A minibinder against an exonuclease domain-containing protein from Opitutae

The binder covered a surface of the target made up of a loop near the N-terminus, neighbouring helices and a short strand. The target was an exonuclease domain-containing protein from Opitutae, possibly represented by only one of its domains, and the binder was a helical protein of 92 residues. All structures and binding outcomes were computed, and none was measured.

Target sequence: MHLIIDTETTGLTPLSFVTERNYKQWPRMIQIAWRLADEASIKVDHSALIRPIGFQIPYRAMRIHGITQQQAEKEGKDLQKQLEALNKDMHDADSIIAHNLNFDLGILQSEAIRIDCPLTFPKKRYCTAYMGQAYLRKEKKERLADFPSLSAVHKELLGSDYEPKHDALHDVIACAKVFEELRRLGYAK

Starting binder sequence: MRSELQRLYDRVARLLRELAEQNPSFQPVFMQIRKAYNSVINPGRPITDDELEDLYEQFKSAALFFDEDEVTPEFKEAYKELLAALEERARR

This is the structural model for those sequences.
Amino acid sequence: MHLIIDTETTGLTPLSFVTERNYKQWPRMIQIAWRLADEASIKVDHSALIRPIGFQIPYRAMRIHGITQQQAEKEGKDLQKQLEALNKDMHDADSIIAHNLNFDLGILQSEAIRIDCPLTFPKKRYCTAYMGQAYLRKEKKERLADFPSLSAVHKELLGSDYEPKHDALHDVIACAKVFEELRRLGYAK
Amino acid sequence: MRSELQRLYDRVARLLRELAEQNPSFQPVFMQIRKAYNSVINPGRPITDDELEDLYEQFKSAALFFDEDEVTPEFKEAYKELLAALEERARR
């Protein structure tokens, strides 16, 4: 069982590790999506906007992900209930996967601390940005200074254009396909 | 005791740098660990209890950011020793 996750937020994370003392420096989560699946079946596909209690979504963040303050206020779900649902599904997972995973783990942990809702992450952790970089360096002989985008890795591995649609579940589905191909090619240890 | 902490950190930093050279996914973790240590440990002044506790909490949290299967047994042992030393000093 794998859990593939994606988050949308109000900004970039600090370079420090999130703690009880510094969690307020982290951006706020405004959308969460995840898939719980194995090679044979999808058990869970989940997506939710998060109600922005006590903060405003910056215009520059809205331009990236398309989520307006009004939409998040109208359609957003309770943060605690979403973290509890995630934690339940993470219990059934052997691994957690994301594109640039440390970003998502930091965001999730900062929100967990903020509302006193402890999370238990799966022990196996895979980053499709890192795995994709390793693939491109080894198999395509590319010199990469930065992690590749999900779109770039998807195109190289699957031969098709991936167009982001401002839907976190759509990004989770793309990340899941990329992860499975990278695992098949021997890049998941 | 501070001399011991520095020796433990230097071992961890060396091992993590070697990991980051072979596996670029460790570069962000290495930078974060180094920044956290250097922001607290200053040879020109004593460490406060708050700074020591913050360093312990950050290094405890850092385990969220690396996979046990992608590190060496030597690194795991070194990191465990460093955490234990930080915990002991933070509880005083």

On the target, the site comprised the loop from Leu15 to Asn22, the helical residues Asn102, Leu105, Gly106, Gln109 and Tyr130, and the stretch from Lys123 to Arg125. The binder faced it mainly with its second and third helices. Each candidate was made by mutating the running best, initially the starting binder, and was compared with it.

Candidate 1 combined Ser25→Thr in helix 2 with Ala62→Phe in helix 3. Ser25 had rested against target Tyr130, and Ala62 against target Phe17. With both mutations present, the predicted hold on the target loosened greatly, and the pair was dropped. No reliable binding arrangement emerged. A phenyl ring may not have fitted where a methyl group had met Phe17, although the threonine could also have contributed.

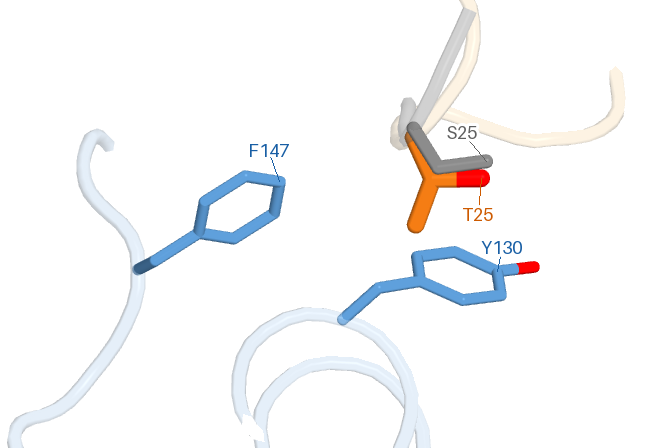
Ser25→Thr laid onto the earlier pose near target Tyr130 and Phe147, with the old side chain gray, the new one orange and target residues blue. Throughout, dashed lines are the polar contacts of just the one model drawn; the text goes by what most predictions agree on, which may be fewer bonds.

Candidate 2 carried Gln32→Tyr in helix 2 and Asp50→Gln in helix 3. Gln32 had hydrogen-bonded to the backbone of target Leu15 and Ser16 and contacted Leu15 and Phe17, while Asp50 had only grazed target Arg21. Predicted binding was diminished, and neither mutation was kept. The complex could not be modelled with confidence. Loss of the amide's backbone bonds was a possible cause, as was removal of a negative charge near Arg21.

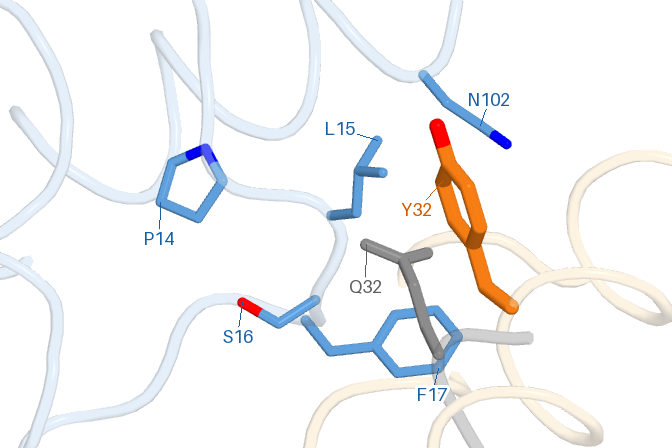
Gln32→Tyr beside target Leu15, Ser16 and Phe17.

Candidate 3 introduced Ala36→Ile in helix 2 and Phe66→Met in the loop after helix 3. Neither original residue had touched the target consistently. The computed outcome was an improvement, and this became the running best. Ile36 reached target Phe17, Met66 brushed target Arg125, and binder Glu68 gained a contact and a backbone hydrogen bond with target Lys123. The larger hydrophobic group at position 36 probably covered more of the Phe17 ring, but the two mutations were not tested separately.

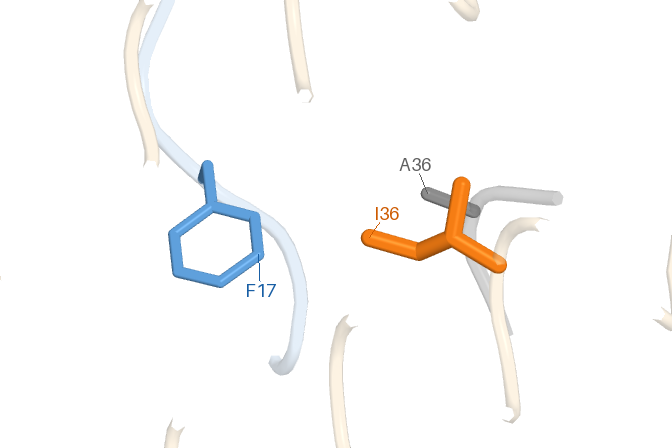
Ala36→Ile beside target Phe17.

Candidate 4 paired Gln32→Phe with Leu64→Glu in helix 3. Gln32 had bonded to the target's Leu15 and Ser16 backbone. Leu64 had lain against target Gln109 and Phe121, with its backbone hydrogen-bonded to Arg125. The modelled interface was much less stable, and the pair was discarded. The binder had no dependable placement. Exchanging a hydrogen-bonding group for a ring, and a hydrophobic group for a charge, may have mismatched both sites.

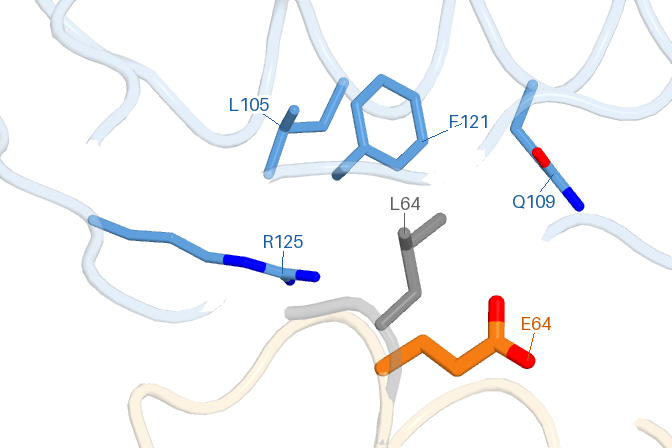
Leu64→Glu among target Leu105, Gln109, Phe121 and Arg125.

Candidate 5 contained only Gln22→Tyr, at a helix 1 position that had made no lasting contact with the target. It was predicted to bind worse and was not kept. The tyrosine also stayed clear of the target, while binder Glu68 lost its interactions with target Lys123. The contacts did not explain how this distant mutation acted.

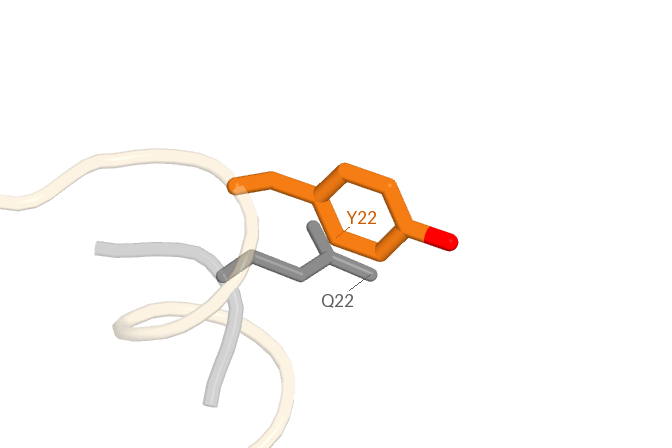
Gln22→Tyr, with no target residue close enough to be drawn.

Candidate 6 made the single mutation Gln32→Glu, replacing the amide that had bonded to the backbone of target Leu15 and Ser16 and touched Phe17. The predicted hold loosened, and glutamine was retained. Glu32 still met Phe17 and hydrogen-bonded to Ser16, but the bond to Leu15 was gone. Binder Leu64 and Phe65 also lost contact with target Gln109 and Gly106, respectively, and binder Glu68 lost its bond to Lys123. Glutamate resembles glutamine in shape but cannot donate a hydrogen bond to a backbone carbonyl, which probably accounted for the difference.

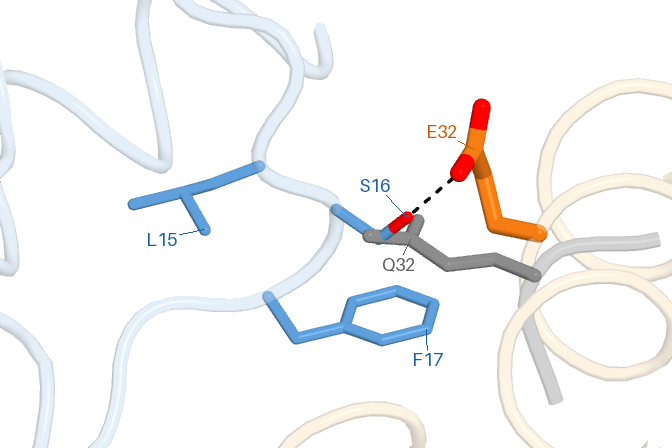
Gln32→Glu beside target Leu15, Ser16 and Phe17.

Candidate 7 altered the loop after helix 3 with Glu68→Ser and Asp69→Thr. Glu68 had touched target Lys123 and bonded to it backbone to backbone, and Asp69 had contacted target Lys124. Computed binding was sharply diminished, so both were dropped. No trustworthy pose was obtained. Removing two acidic side chains opposite a basic stretch may have weakened electrostatic attraction or changed the shape of the binder loop.

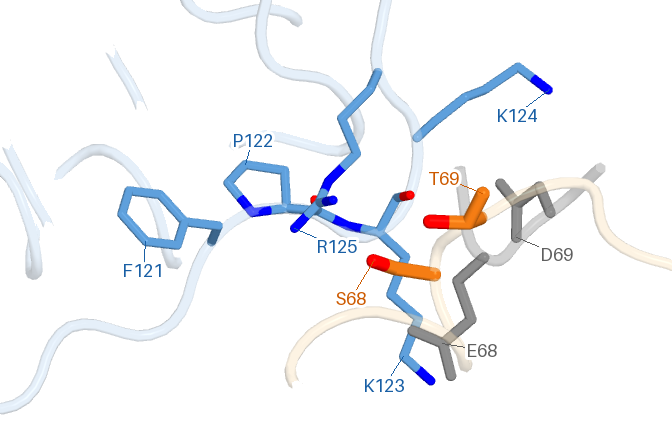
Glu68→Ser and Asp69→Thr laid onto the earlier pose near target Lys123, Lys124 and Arg125.

Candidate 8 combined Pro28→Val in helix 2 with Glu53→Leu in helix 3. Pro28 had leaned on target Tyr130, and Glu53 had formed a salt bridge with target Arg21. The result was a predicted improvement, and both mutations entered the running best. Val28 had no persistent target contact and Leu53 only skimmed Arg21, but binder Glu57 took up a salt bridge with that arginine. The backbone of binder Phe65 gained a hydrogen bond to target Asn102, and binder Gln32 gained contact with Leu15 while losing its bond to Ser16. The interactions of binder Glu68 with target Lys123 largely disappeared. The benefit may therefore have come from a subtle reseating of the binder, attributable to neither mutation alone.

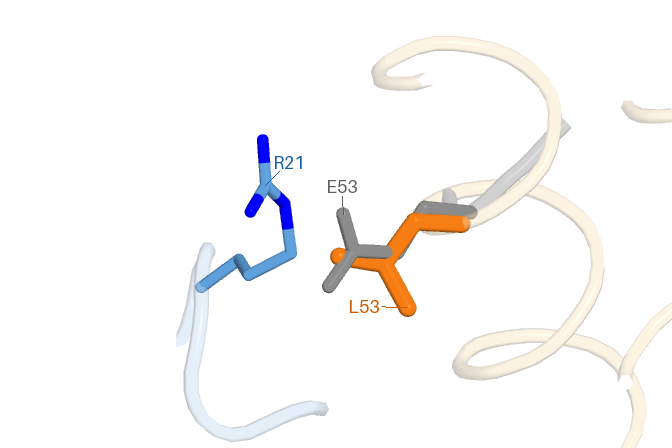
Glu53→Leu beside target Arg21.

Candidate 9 carried Phe30→Lys in helix 2 and Phe65→Tyr in helix 3. Phe30 had not engaged the target, whereas Phe65 had sat among target Phe17, Asn102, Leu105 and Gly106. The interface was predicted to be far less stable, and the pair was rejected. Tyr65 kept most of these neighbours but lost Gly106 and the backbone bond to Asn102. Binder Gln58 gained contact with Phe17, and Gln32 lost its side-chain contact with Leu15. The added hydroxyl may have crowded the pocket, or Lys30, which remained away from the target, may have disturbed the binder's own fold.

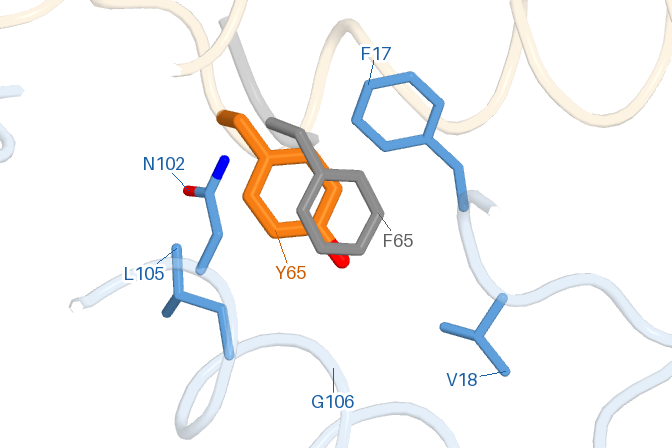
Phe65→Tyr among target Phe17, Val18, Asn102, Leu105 and Gly106.

Candidate 10 introduced Phe65→Arg and Glu68→Asp. Phe65 had occupied the pocket between target Phe17 and Leu105, and Glu68 by then only brushed target Lys123. The candidate was predicted to bind much worse and was set aside. Its position on the target was uncertain. A charged group in a largely nonpolar pocket seemed a likelier cause than the shortened acid, although the two were not separated.

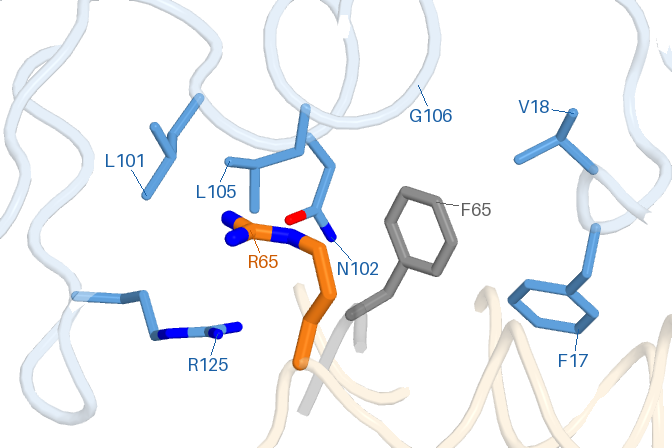
Phe65→Arg laid onto the earlier pose near target Phe17, Asn102, Leu105 and Gly106.

Candidate 11 paired Gln32→Trp with Asp50→Glu. Gln32 had bonded to the backbone of target Leu15 and touched Leu15 and Phe17, and Asp50 had lain at the fringe of target Arg21. The modelled hold loosened, and the running best was unchanged. Trp32 lay against Ser16 and Phe17 without a hydrogen bond, while Glu50 remained marginal. Binder Val28 and Asp67 gained contacts with target Phe147 and Lys124, respectively, but binder Phe65 lost its bond to Asn102. The added contacts apparently did not compensate for the lost hydrogen bonds.

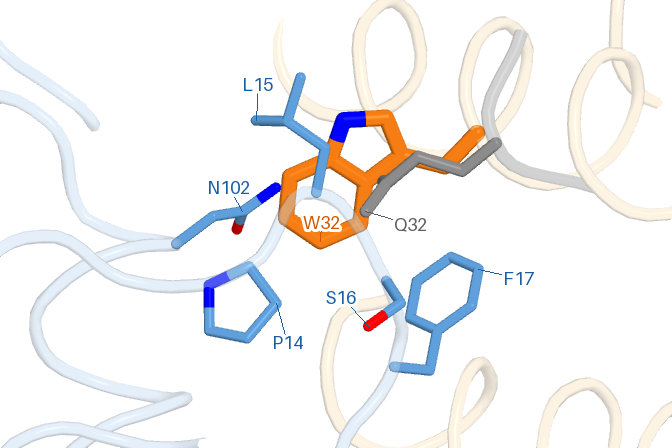
Gln32→Trp beside target Leu15, Ser16 and Phe17.

Candidate 12 combined Gln32→Gly with Glu68→Gln, removing the side chain that had bonded to target Leu15 and neutralising one that had grazed target Lys123. Predicted binding was diminished, and both were discarded. The binder shifted, with the Gly32 backbone bonding to target Ser16 and Gln68 out of regular contact. Binder Pro24, Gln27 and Val28 met target Tyr126, Tyr130 and Leu101, respectively, while binder Leu64 left Gln109 and Phe65 left Asn102. The glutamine at position 32 may have helped to fix the original orientation.

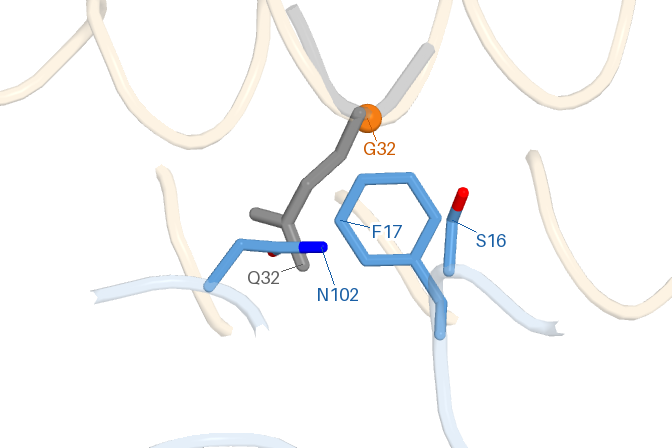
Gln32→Gly near target Ser16, Phe17 and Asn102, with the old binder laid onto the new pose.

Candidate 13 contained only Phe65→Trp, at the position enclosed by target Phe17, Asn102, Leu105 and Gly106. The computed outcome was a large loss, and phenylalanine was retained. Trp65 touched Phe17, Asn102 and Leu105 and hydrogen-bonded to Asn102, but, like tyrosine, it no longer reached Gly106. Together with the tyrosine and arginine candidates, this suggested a pocket suited to a plain phenyl ring and intolerant of larger or more polar groups.

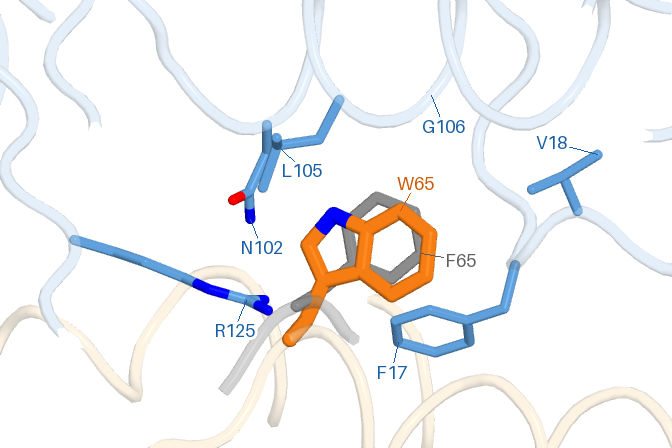
Phe65→Trp among target Phe17, Asn102, Leu105 and Gly106.

Candidate 14 made the single mutation Lys35→Ile in helix 2, where the lysine had only lightly touched target Leu15. The interface was predicted to be more stable, and this became the running best. Ile35 touched Leu15 just as lightly, so the contacts did not explain the gain. An uncharged, hydrophobic side chain may simply have been a better neighbour for the leucine.

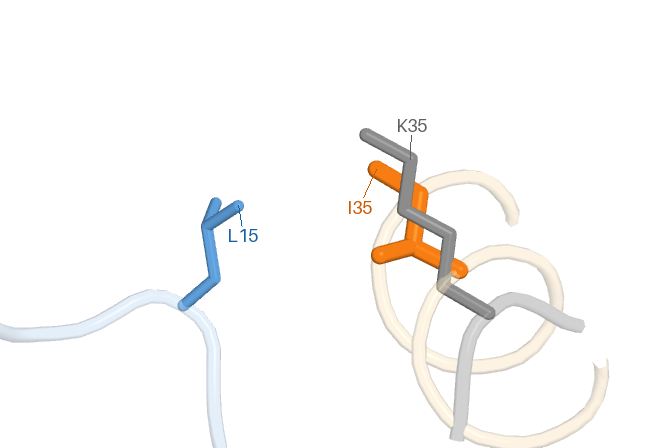
Lys35→Ile beside target Leu15.

Candidate 15 carried Glu57→Tyr in helix 3 and Asp67→Glu in the following loop. Glu57 had contacted target Thr19 and formed a salt bridge with Arg21, and Asp67 had formed one with target Lys124. The candidate was predicted to bind worse and was dropped. Tyr57 still touched Thr19 and Arg21, and Glu67 lay against Arg125, but neither made a salt bridge. Binder Leu53 and Asp54 engaged Arg21, the latter through its charge, while binder Ile36 lost contact with Ser16 and Phe65 lost its bond to Asn102. The original charge pairs were probably better placed than the replacement.

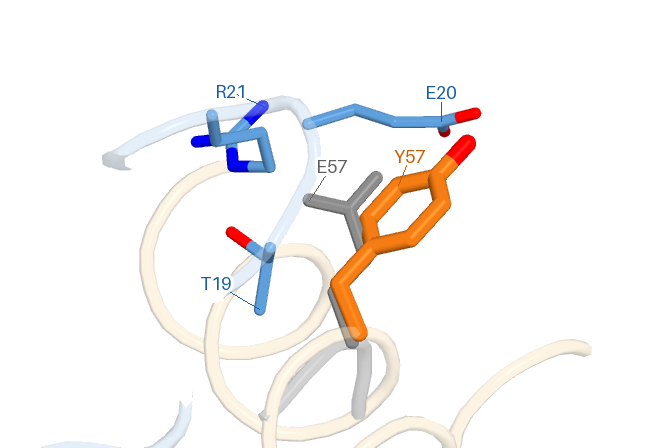
Glu57→Tyr beside target Thr19, Glu20 and Arg21.

Candidate 16 introduced only Leu64→Lys. The leucine had rested on target Gln109, with its backbone bonded to target Arg125. The predicted hold loosened, and leucine was kept. Lys64 preserved the backbone bond but lost the Gln109 contact. Since the candidate containing glutamate here had also fared poorly, the site appeared to prefer a hydrophobic side chain to either charge.

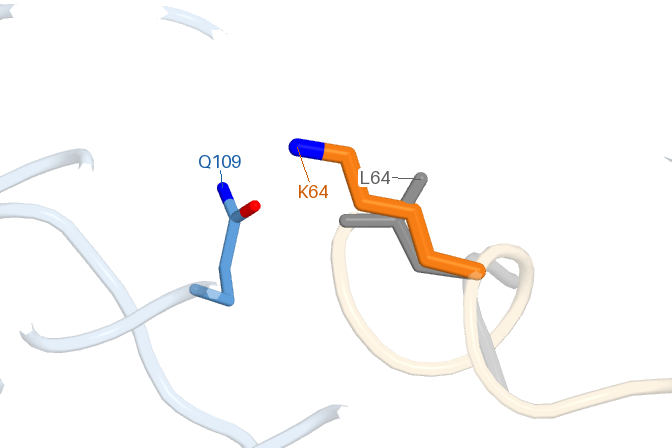
Leu64→Lys beside target Gln109.

Candidate 17 contained Gln58→Pro within helix 3. Gln58 had touched target Ser16 and Thr19 and hydrogen-bonded to the backbone of Phe17. Computed binding was greatly diminished, and the mutation was rejected. No credible complex was obtained. Proline could not supply that hydrogen bond and may also have distorted the helix bearing much of the interface.

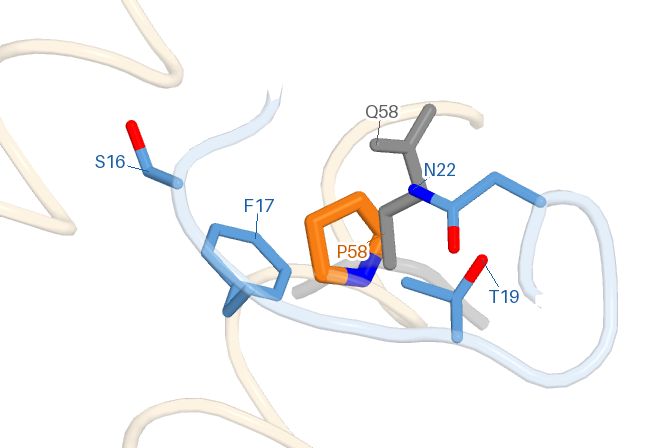
Gln58→Pro near target Ser16, Phe17, Thr19 and Asn22.

Candidate 18 combined Ser25→Trp with Gln58→Phe. Ser25 had rested against target Tyr130, and Gln58 had bonded to the backbone of target Phe17. The predicted outcome was a large loss, and neither was kept. The binder could not be placed with any certainty. Phenylalanine, like proline, lacked the amide for the backbone bond, and tryptophan may have been too bulky beside Tyr130.

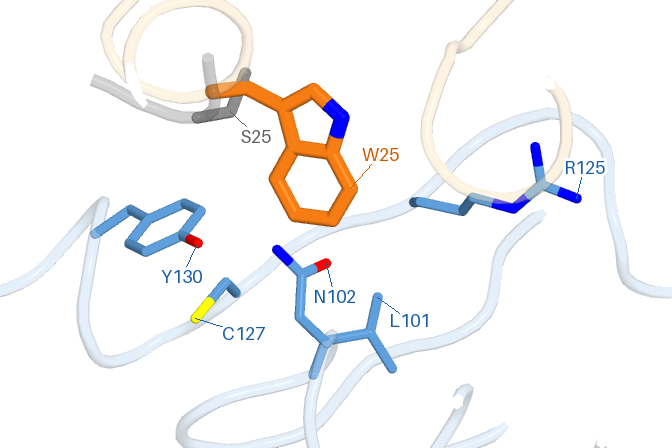
Ser25→Trp near target Leu101, Asn102, Arg125, Cys127 and Tyr130.

The best design overall was candidate 14, which carried Pro28→Val, Lys35→Ile, Ala36→Ile, Glu53→Leu and Phe66→Met. It was predicted to bind far better than the starting binder, and its interface was modelled with confidence.

Final binder sequence: MRSELQRLYDRVARLLRELAEQNPSFQVVFMQIRIIYNSVINPGRPITDDELLDLYEQFKSAALFMDEDEVTPEFKEAYKELLAALEERARR

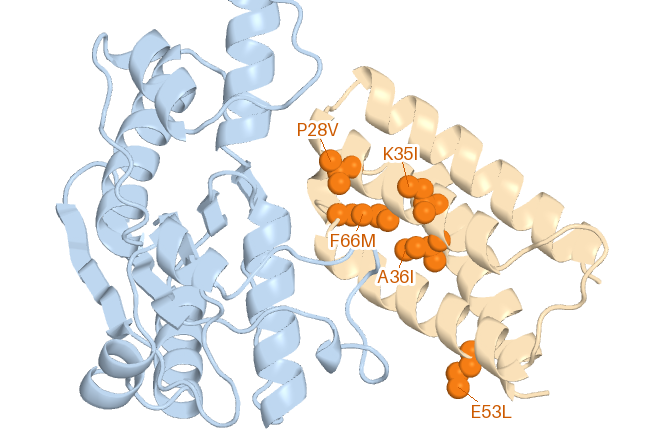
The final complex, with the target pale blue, the binder pale orange and the side chains that differ from the start shown as orange spheres.

The predictions favored a binder that surrounded target Phe17 with nonpolar side chains, here Ile33, Ile36, Ala62 and Phe65. Phenylalanine suited position 65, where it also reached target Val18, Asn102, Leu105 and Gly106, and leucine suited position 64 against target Gln109. Isoleucine was preferred to lysine at position 35, near target Leu15. The backbone of the target loop was best met by neutral hydrogen-bonding groups, with binder Gln32 bonding to Leu15, Gln58 to Phe17 and Ser61 to Val18. At the edges, binder Asp50 and Glu57 paired with target Arg21, Asp67 and Glu70 paired with target Lys124, and the small Ser25 lay against target Tyr130.

The predictions disfavored replacing either glutamine, placing larger or more polar residues at position 65, and putting a charge at position 64. Enlarging positions 25 or 62 and removing the acids at 57, 68 or 69 also accompanied predicted losses, although these mutations were tested only in pairs.